Student: The target is an HPt domain-containing protein from Arcicella, possibly just one domain of it: MFSFNAQINVSHLNNIYGDDITIVKIMFESFLEDSLPIWEDIQAKLQQNNFAVVGGLAHQFKPCFSMIGFPDISPKIHEYELYAKGNPTGEELIRRYNELLPEVAKVKQIVIEDLKRMDEEGI

The starting minibinder has 65 residues: SPAEIKRAIVIEILREMVKEAIAEIQYQWDLNYDDDYFDKDNKIVVDILKKWREPIIEVRSLIDQ

Where do they meet?

Tutor: Two binder helices cover a mostly helical surface. Target Ile16, Tyr17, Ile23, Ile26, Met27, Pro63 and Met67 form a hydrophobic patch, bordered by polar residues such as Asp20, Lys62 and His78. Every structure and outcome here is computed, and none is measured.

Student: The starting binder is our reference until a variant outperforms it. What do its mutations Arg53 to Lys and Arg60 to Val do?

Tutor: In the second helix, Arg53 rests against target Tyr17, while Arg60 forms a salt bridge to target Asp20 and a hydrogen bond to Thr22. The pair ranks about level. Lys53 still meets target Tyr17, and Val60 touches Thr22 without the polar bonds, suggesting those are dispensable here.

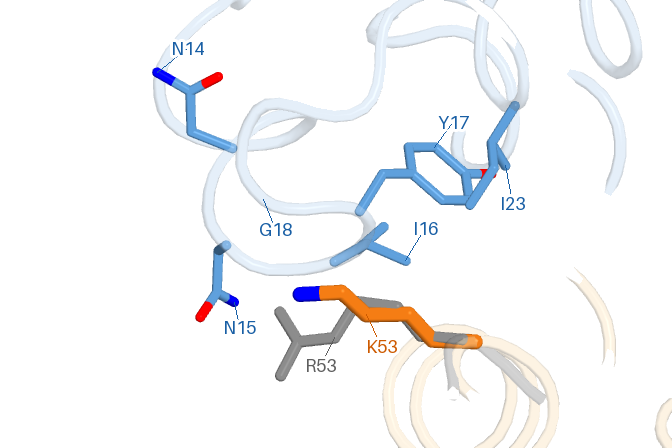
Arg53 to Lys, with the old side chain gray, the new one orange and target residues, including Tyr17 and Ile23, blue. These views use one predicted model apiece and draw its polar contacts as dashes; some don't hold up in repeat predictions, and the text doesn't count them.

Student: What about Tyr37 to Leu?

Tutor: This loop tyrosine only grazes target His78. The prediction hardly moves. Leucine finds no lasting partner, so the position probably contributes little.

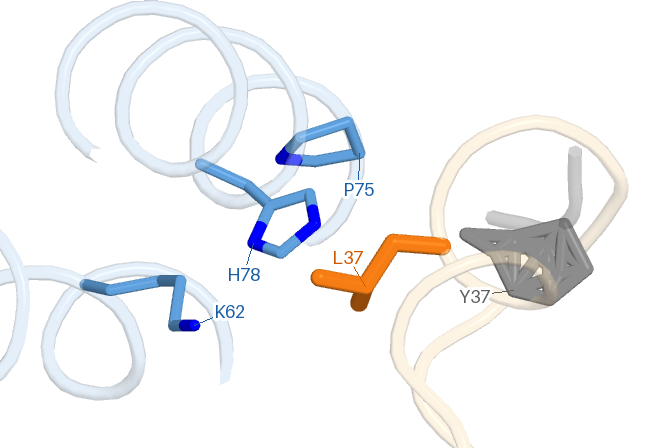
Tyr37 to Leu near target Lys62 and His78, with the old binder overlaid on the new pose.

Student: And Asp35 to Phe?

Tutor: Asp35, also in the loop, touches target Leu82. The variant roughly ties. Phenylalanine meets target His78 instead, apparently an even trade.

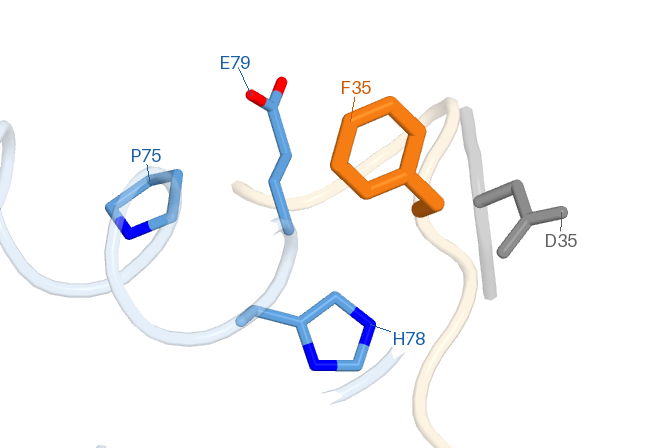
Asp35 to Phe near target His78 and Glu79, with the old binder overlaid on the new pose.

Student: How about Ile22 to Pro with Ile57 to Val?

Tutor: Ile22, in the first helix, contacts target Met67, and Ile57, in the second, contacts target Ile23. This step scores far below the reference, and the binder cannot be placed reliably. Proline probably disrupts the helix, though its effect is not isolated.

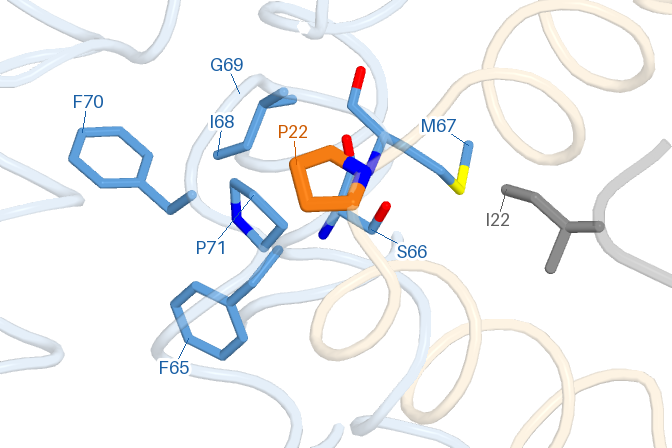
Ile22 to Pro near target Met67, with the variant overlaid on the earlier pose.

Student: What does Trp29 to Leu do?

Tutor: This first-helix tryptophan lies across target His59, Lys62 and Pro63. Leucine outperforms it in silico and enters the reference. It touches only target Pro63, while binder Phe38 gains contact with target Lys62 and His78. Tryptophan may be too bulky here.

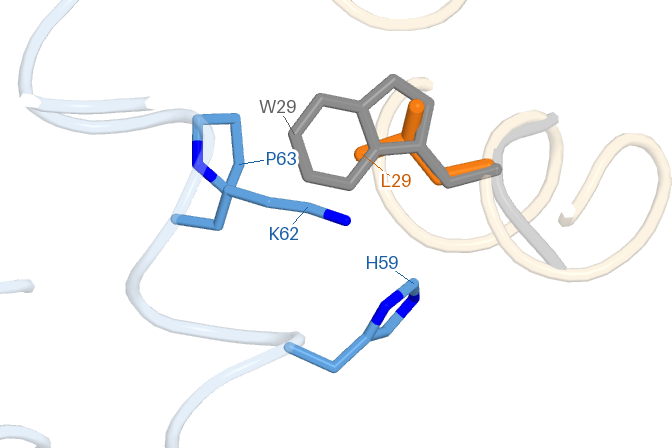
Trp29 to Leu beside target His59, Lys62 and Pro63.

Student: And Phe38 to Lys?

Tutor: Phe38, early in the second helix, sits against target Lys62, Ser74, Pro75 and His78. Lysine comes out ahead and is kept. It has no stable target contact, but the binder's loop now reaches target His78 and Lys62, so removing the ring may let the loop settle.

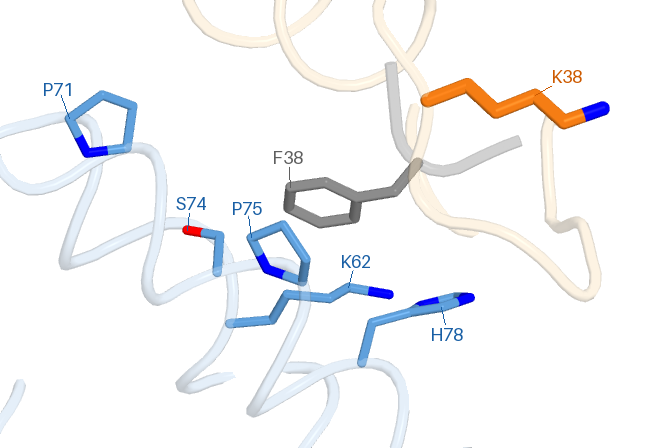
Phe38 to Lys near target Lys62, Pro75 and His78.

Student: What follows from Arg53 to Met with Arg60 to His?

Tutor: Arg53 touches target Tyr17 and hydrogen-bonds to the Ile16 backbone, while Arg60 leans on target Thr22. The pair ranks higher and becomes the reference. Met53 spans target Tyr17 and Ile23, and His60 hydrogen-bonds to target Asp20. Either the hydrophobic packing or the polar bond could help.

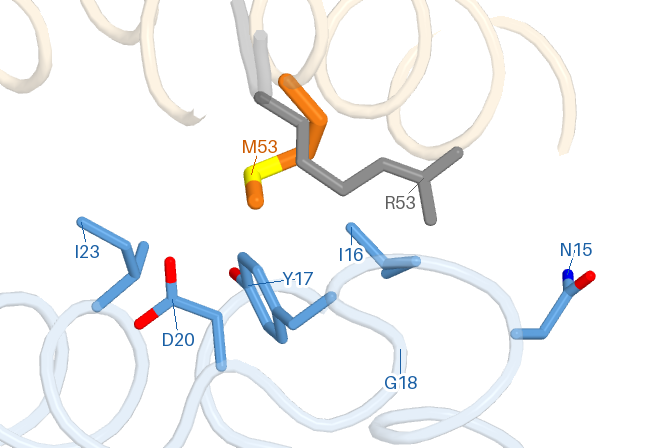
Arg53 to Met beside target Tyr17 and Ile23.

Student: Then Asp35 to Glu with Asn42 to Met?

Tutor: Asp35's backbone hydrogen-bonds to target His78, and Asn42, in the second helix, to target Ser66. The ranking is essentially unchanged. Glu35 hardly reaches the target, while Met42 lies against target Ser66 and Pro71, perhaps compensating for the lost bonds.

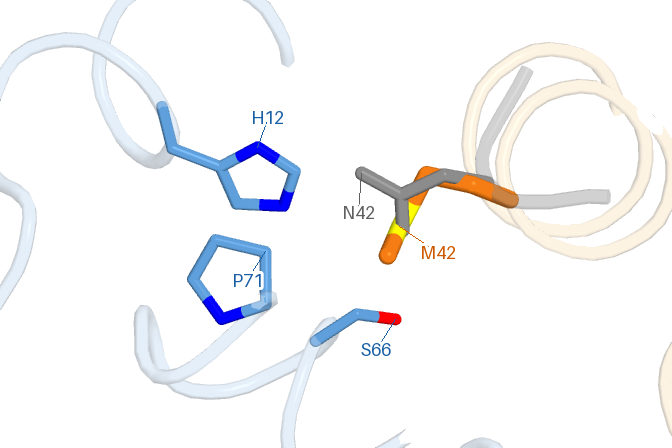
Asn42 to Met beside target Ser66 and Pro71.

Student: What about reversing just one earlier mutation, Met53 to Arg?

Tutor: Met53 covers target Tyr17 and Ile23. Arginine scores about the same, so methionine stays. Arginine keeps both contacts and bonds to the target's Tyr17 backbone. This suggests the earlier gain did not depend on methionine.

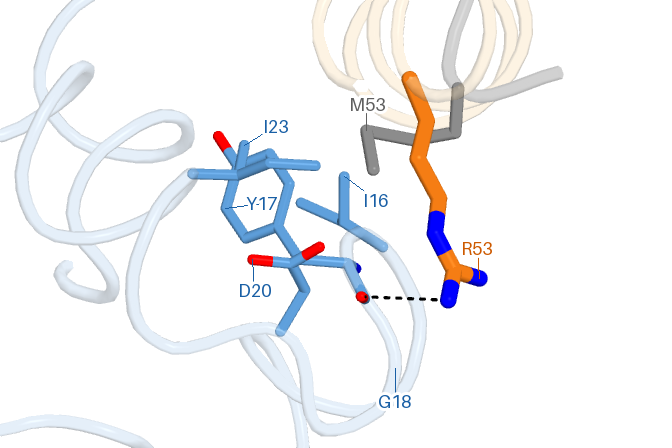
Met53 to Arg beside target Tyr17 and Ile23.

Student: And Ile25 to Val with Met53 to Gln?

Tutor: Ile25, in the first helix, touches target Pro63 and Met67, and Met53 sits as before. This pair underperforms heavily in silico. The shorter Val25 loses target Pro63, and Gln53 leaves target Ile23, bonding to the Asn15 and Ile16 backbone. Both plausibly thin the hydrophobic packing.

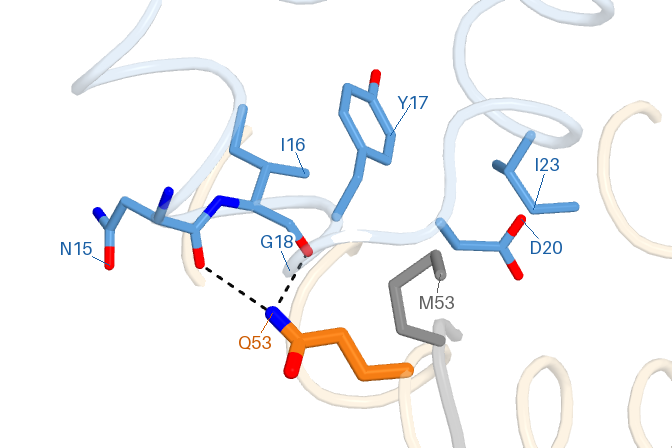
Met53 to Gln near target Asn15, Ile16 and Tyr17.

Student: How does Met53 to Gln fare alone?

Tutor: Starting from the same methionine contacts, it ranks lower, though less severely, implying that Val25 adds to the pair's loss. Gln53 retains target Tyr17 and Ile23 and bonds to the Ile16 backbone, so lost contacts are no explanation. Perhaps methionine and arginine offer longer nonpolar stretches.

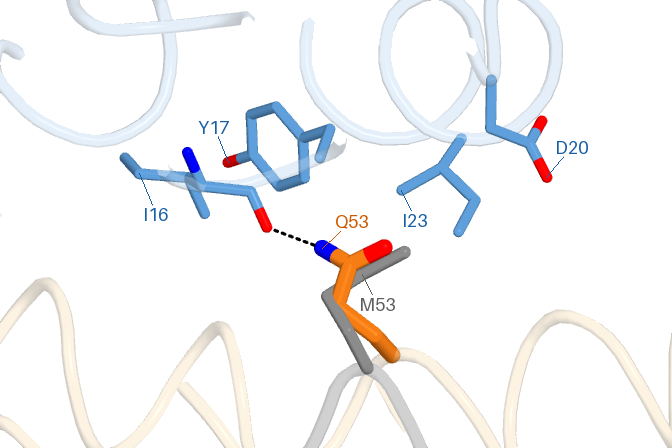
Met53 to Gln beside target Ile16, Tyr17 and Ile23.

Student: What about Val45 to Met with His60 to Arg?

Tutor: Val45, in the second helix, brushes target Pro63, Ser66 and Met67, while His60 meets target Asp20 and Thr22. The variant comes out behind. Met45 presses on target Ser66 and Met67, and Arg60 forms a salt bridge to target Asp20. Binder Ile25 loses target Met67, so crowding is possible, but neither mutation is isolated.

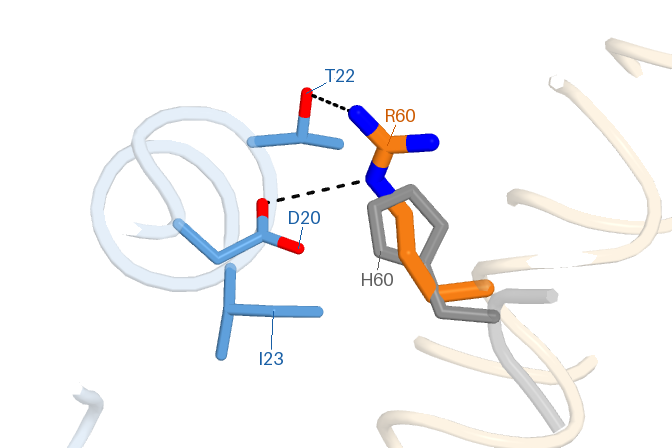
His60 to Arg beside target Asp20, Thr22 and Ile23.

Student: And Arg15 to Pro?

Tutor: Arg15, in the first helix, forms a salt bridge with target Glu29. Proline ranks far lower, with no dependable binding arrangement. It removes both the charge and a backbone hydrogen-bond donor, probably destabilizing the helix.

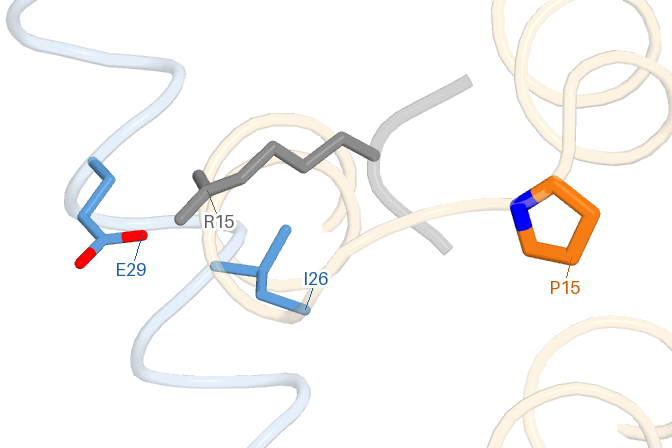
Arg15 to Pro near target Ile26 and Glu29, with the variant overlaid on the earlier pose.

Student: What happens with Leu29 to Phe?

Tutor: Leu29 touches target Pro63. Phenylalanine roughly matches it, so leucine stays. The ring also reaches target His59 and Lys62, as tryptophan does, suggesting that a smaller aromatic fits but the extra contacts add little.

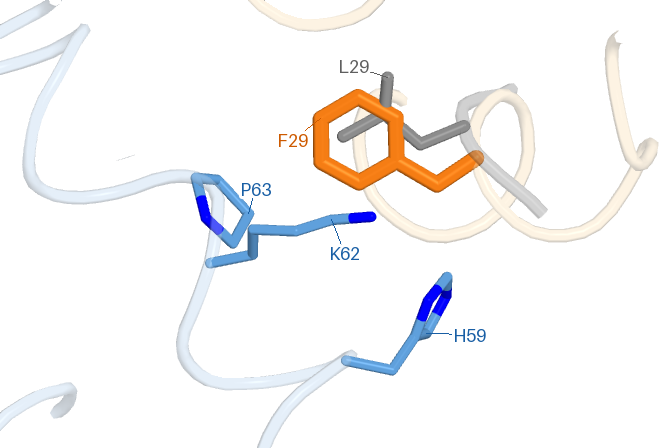
Leu29 to Phe beside target His59, Lys62 and Pro63.

Student: And Val18 to Trp with Tyr33 to Asn?

Tutor: Val18, in the first helix, contacts target Ile26 and Met27, and loop Tyr33 contacts target Glu81 and Leu82. The pair falls far behind in the prediction. Trp18 meets target Tyr17, Ile23 and Met27, while Asn33 holds no consistent contact. Added bulk, lost loop packing or both may be responsible.

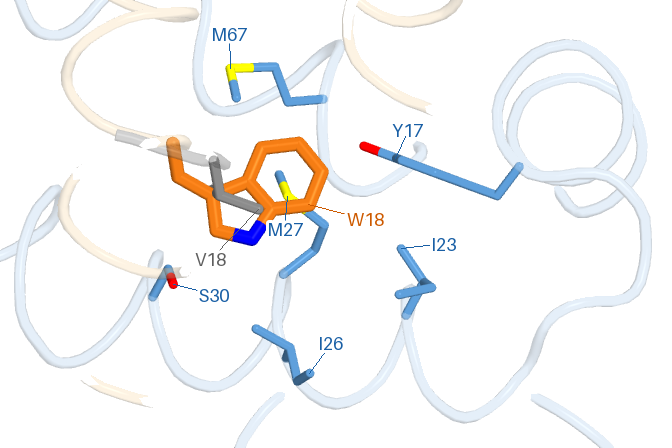
Val18 to Trp among target Tyr17, Ile23, Ile26 and Met27.

Student: How about Arg15 to Leu with Ile25 to Gln?

Tutor: Arg15 pairs with target Glu29, and Ile25 covers target Pro63 and Met67. This step scores far below the reference, and its placement is uncertain. Losing a salt bridge and putting an amide on the hydrophobic patch could each be costly.

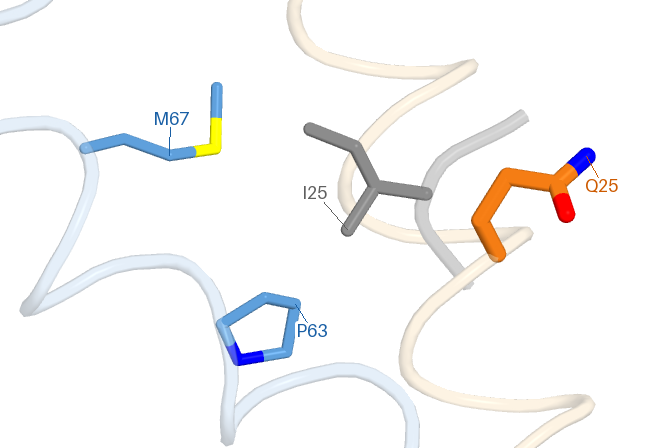
Ile25 to Gln near target Pro63 and Met67, with the variant overlaid on the earlier pose.

Student: And Ile11 to Leu with His60 to Arg?

Tutor: Ile11, in the first helix, touches target Ile26, while His60 meets target Asp20 and Thr22. The pair outperforms the reference in silico and replaces it. Leu11 stays on target Ile26. Arg60 forms a salt bridge to target Asp20, hydrogen-bonds to Thr22 and touches Ile23, while binder Lys38 pairs with target Glu79. These charge pairs may help, but Arg60 also appears in a losing step, so neither mutation earns sole credit.

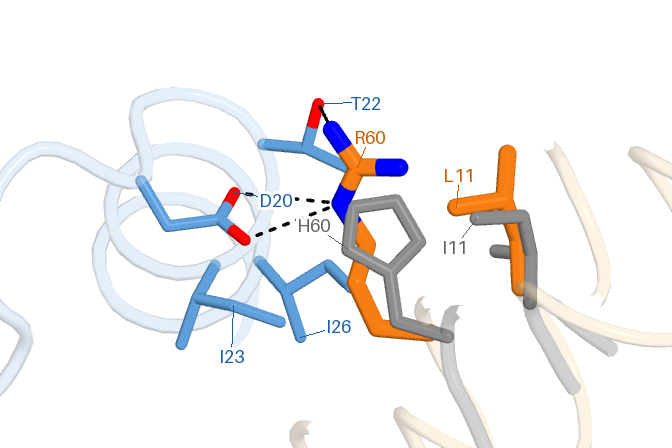
His60 to Arg and Ile11 to Leu beside target Asp20, Thr22, Ile23 and Ile26.

Student: Which design ranks highest overall?

Tutor: That one, far above the start in the prediction. It differs by Leu11, Leu29, Lys38 and Met53: SPAEIKRAIVLEILREMVKEAIAEIQYQLDLNYDDDYKDKDNKIVVDILKKWMEPIIEVRSLIDQ

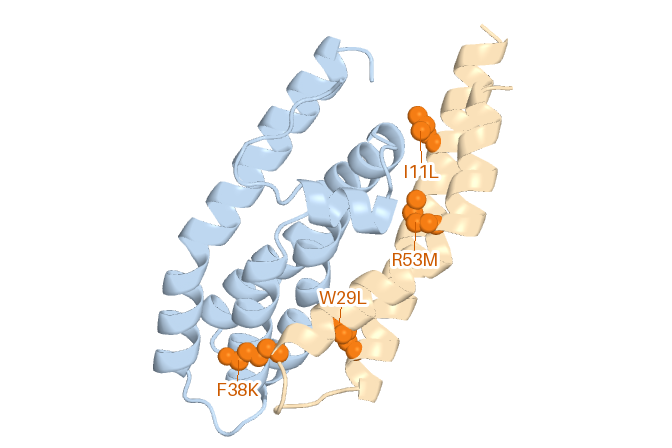
The whole final complex, with the target pale blue, the binder pale orange and side chains that differ from the start as orange spheres.

Student: So what does this target want from a binder?

Tutor: The predictions favor two intact helices with moderately sized hydrophobic side chains. Binder Leu11, Leu14, Val18, Ile22 and Ile25 cover target Ile26, Met27, Met67 and Pro63, while binder Val46, Leu49, Met53 and Ile56 cover target Ile16, Tyr17 and Ile23. Leucine or phenylalanine suits binder position 29, and methionine or arginine suits 53.

Around that patch, binder Arg15, Lys38, Asp41 and Arg60 are modelled pairing with target Glu29, Glu79, Lys62 and Asp20, respectively, though position 60 tolerates alternatives. The predictions disfavor proline in the first helix, Trp29, Phe38 and Gln53. Paired mutations also caution against a shorter or polar residue at 25, extra bulk at 18 or 45, and losing Tyr33.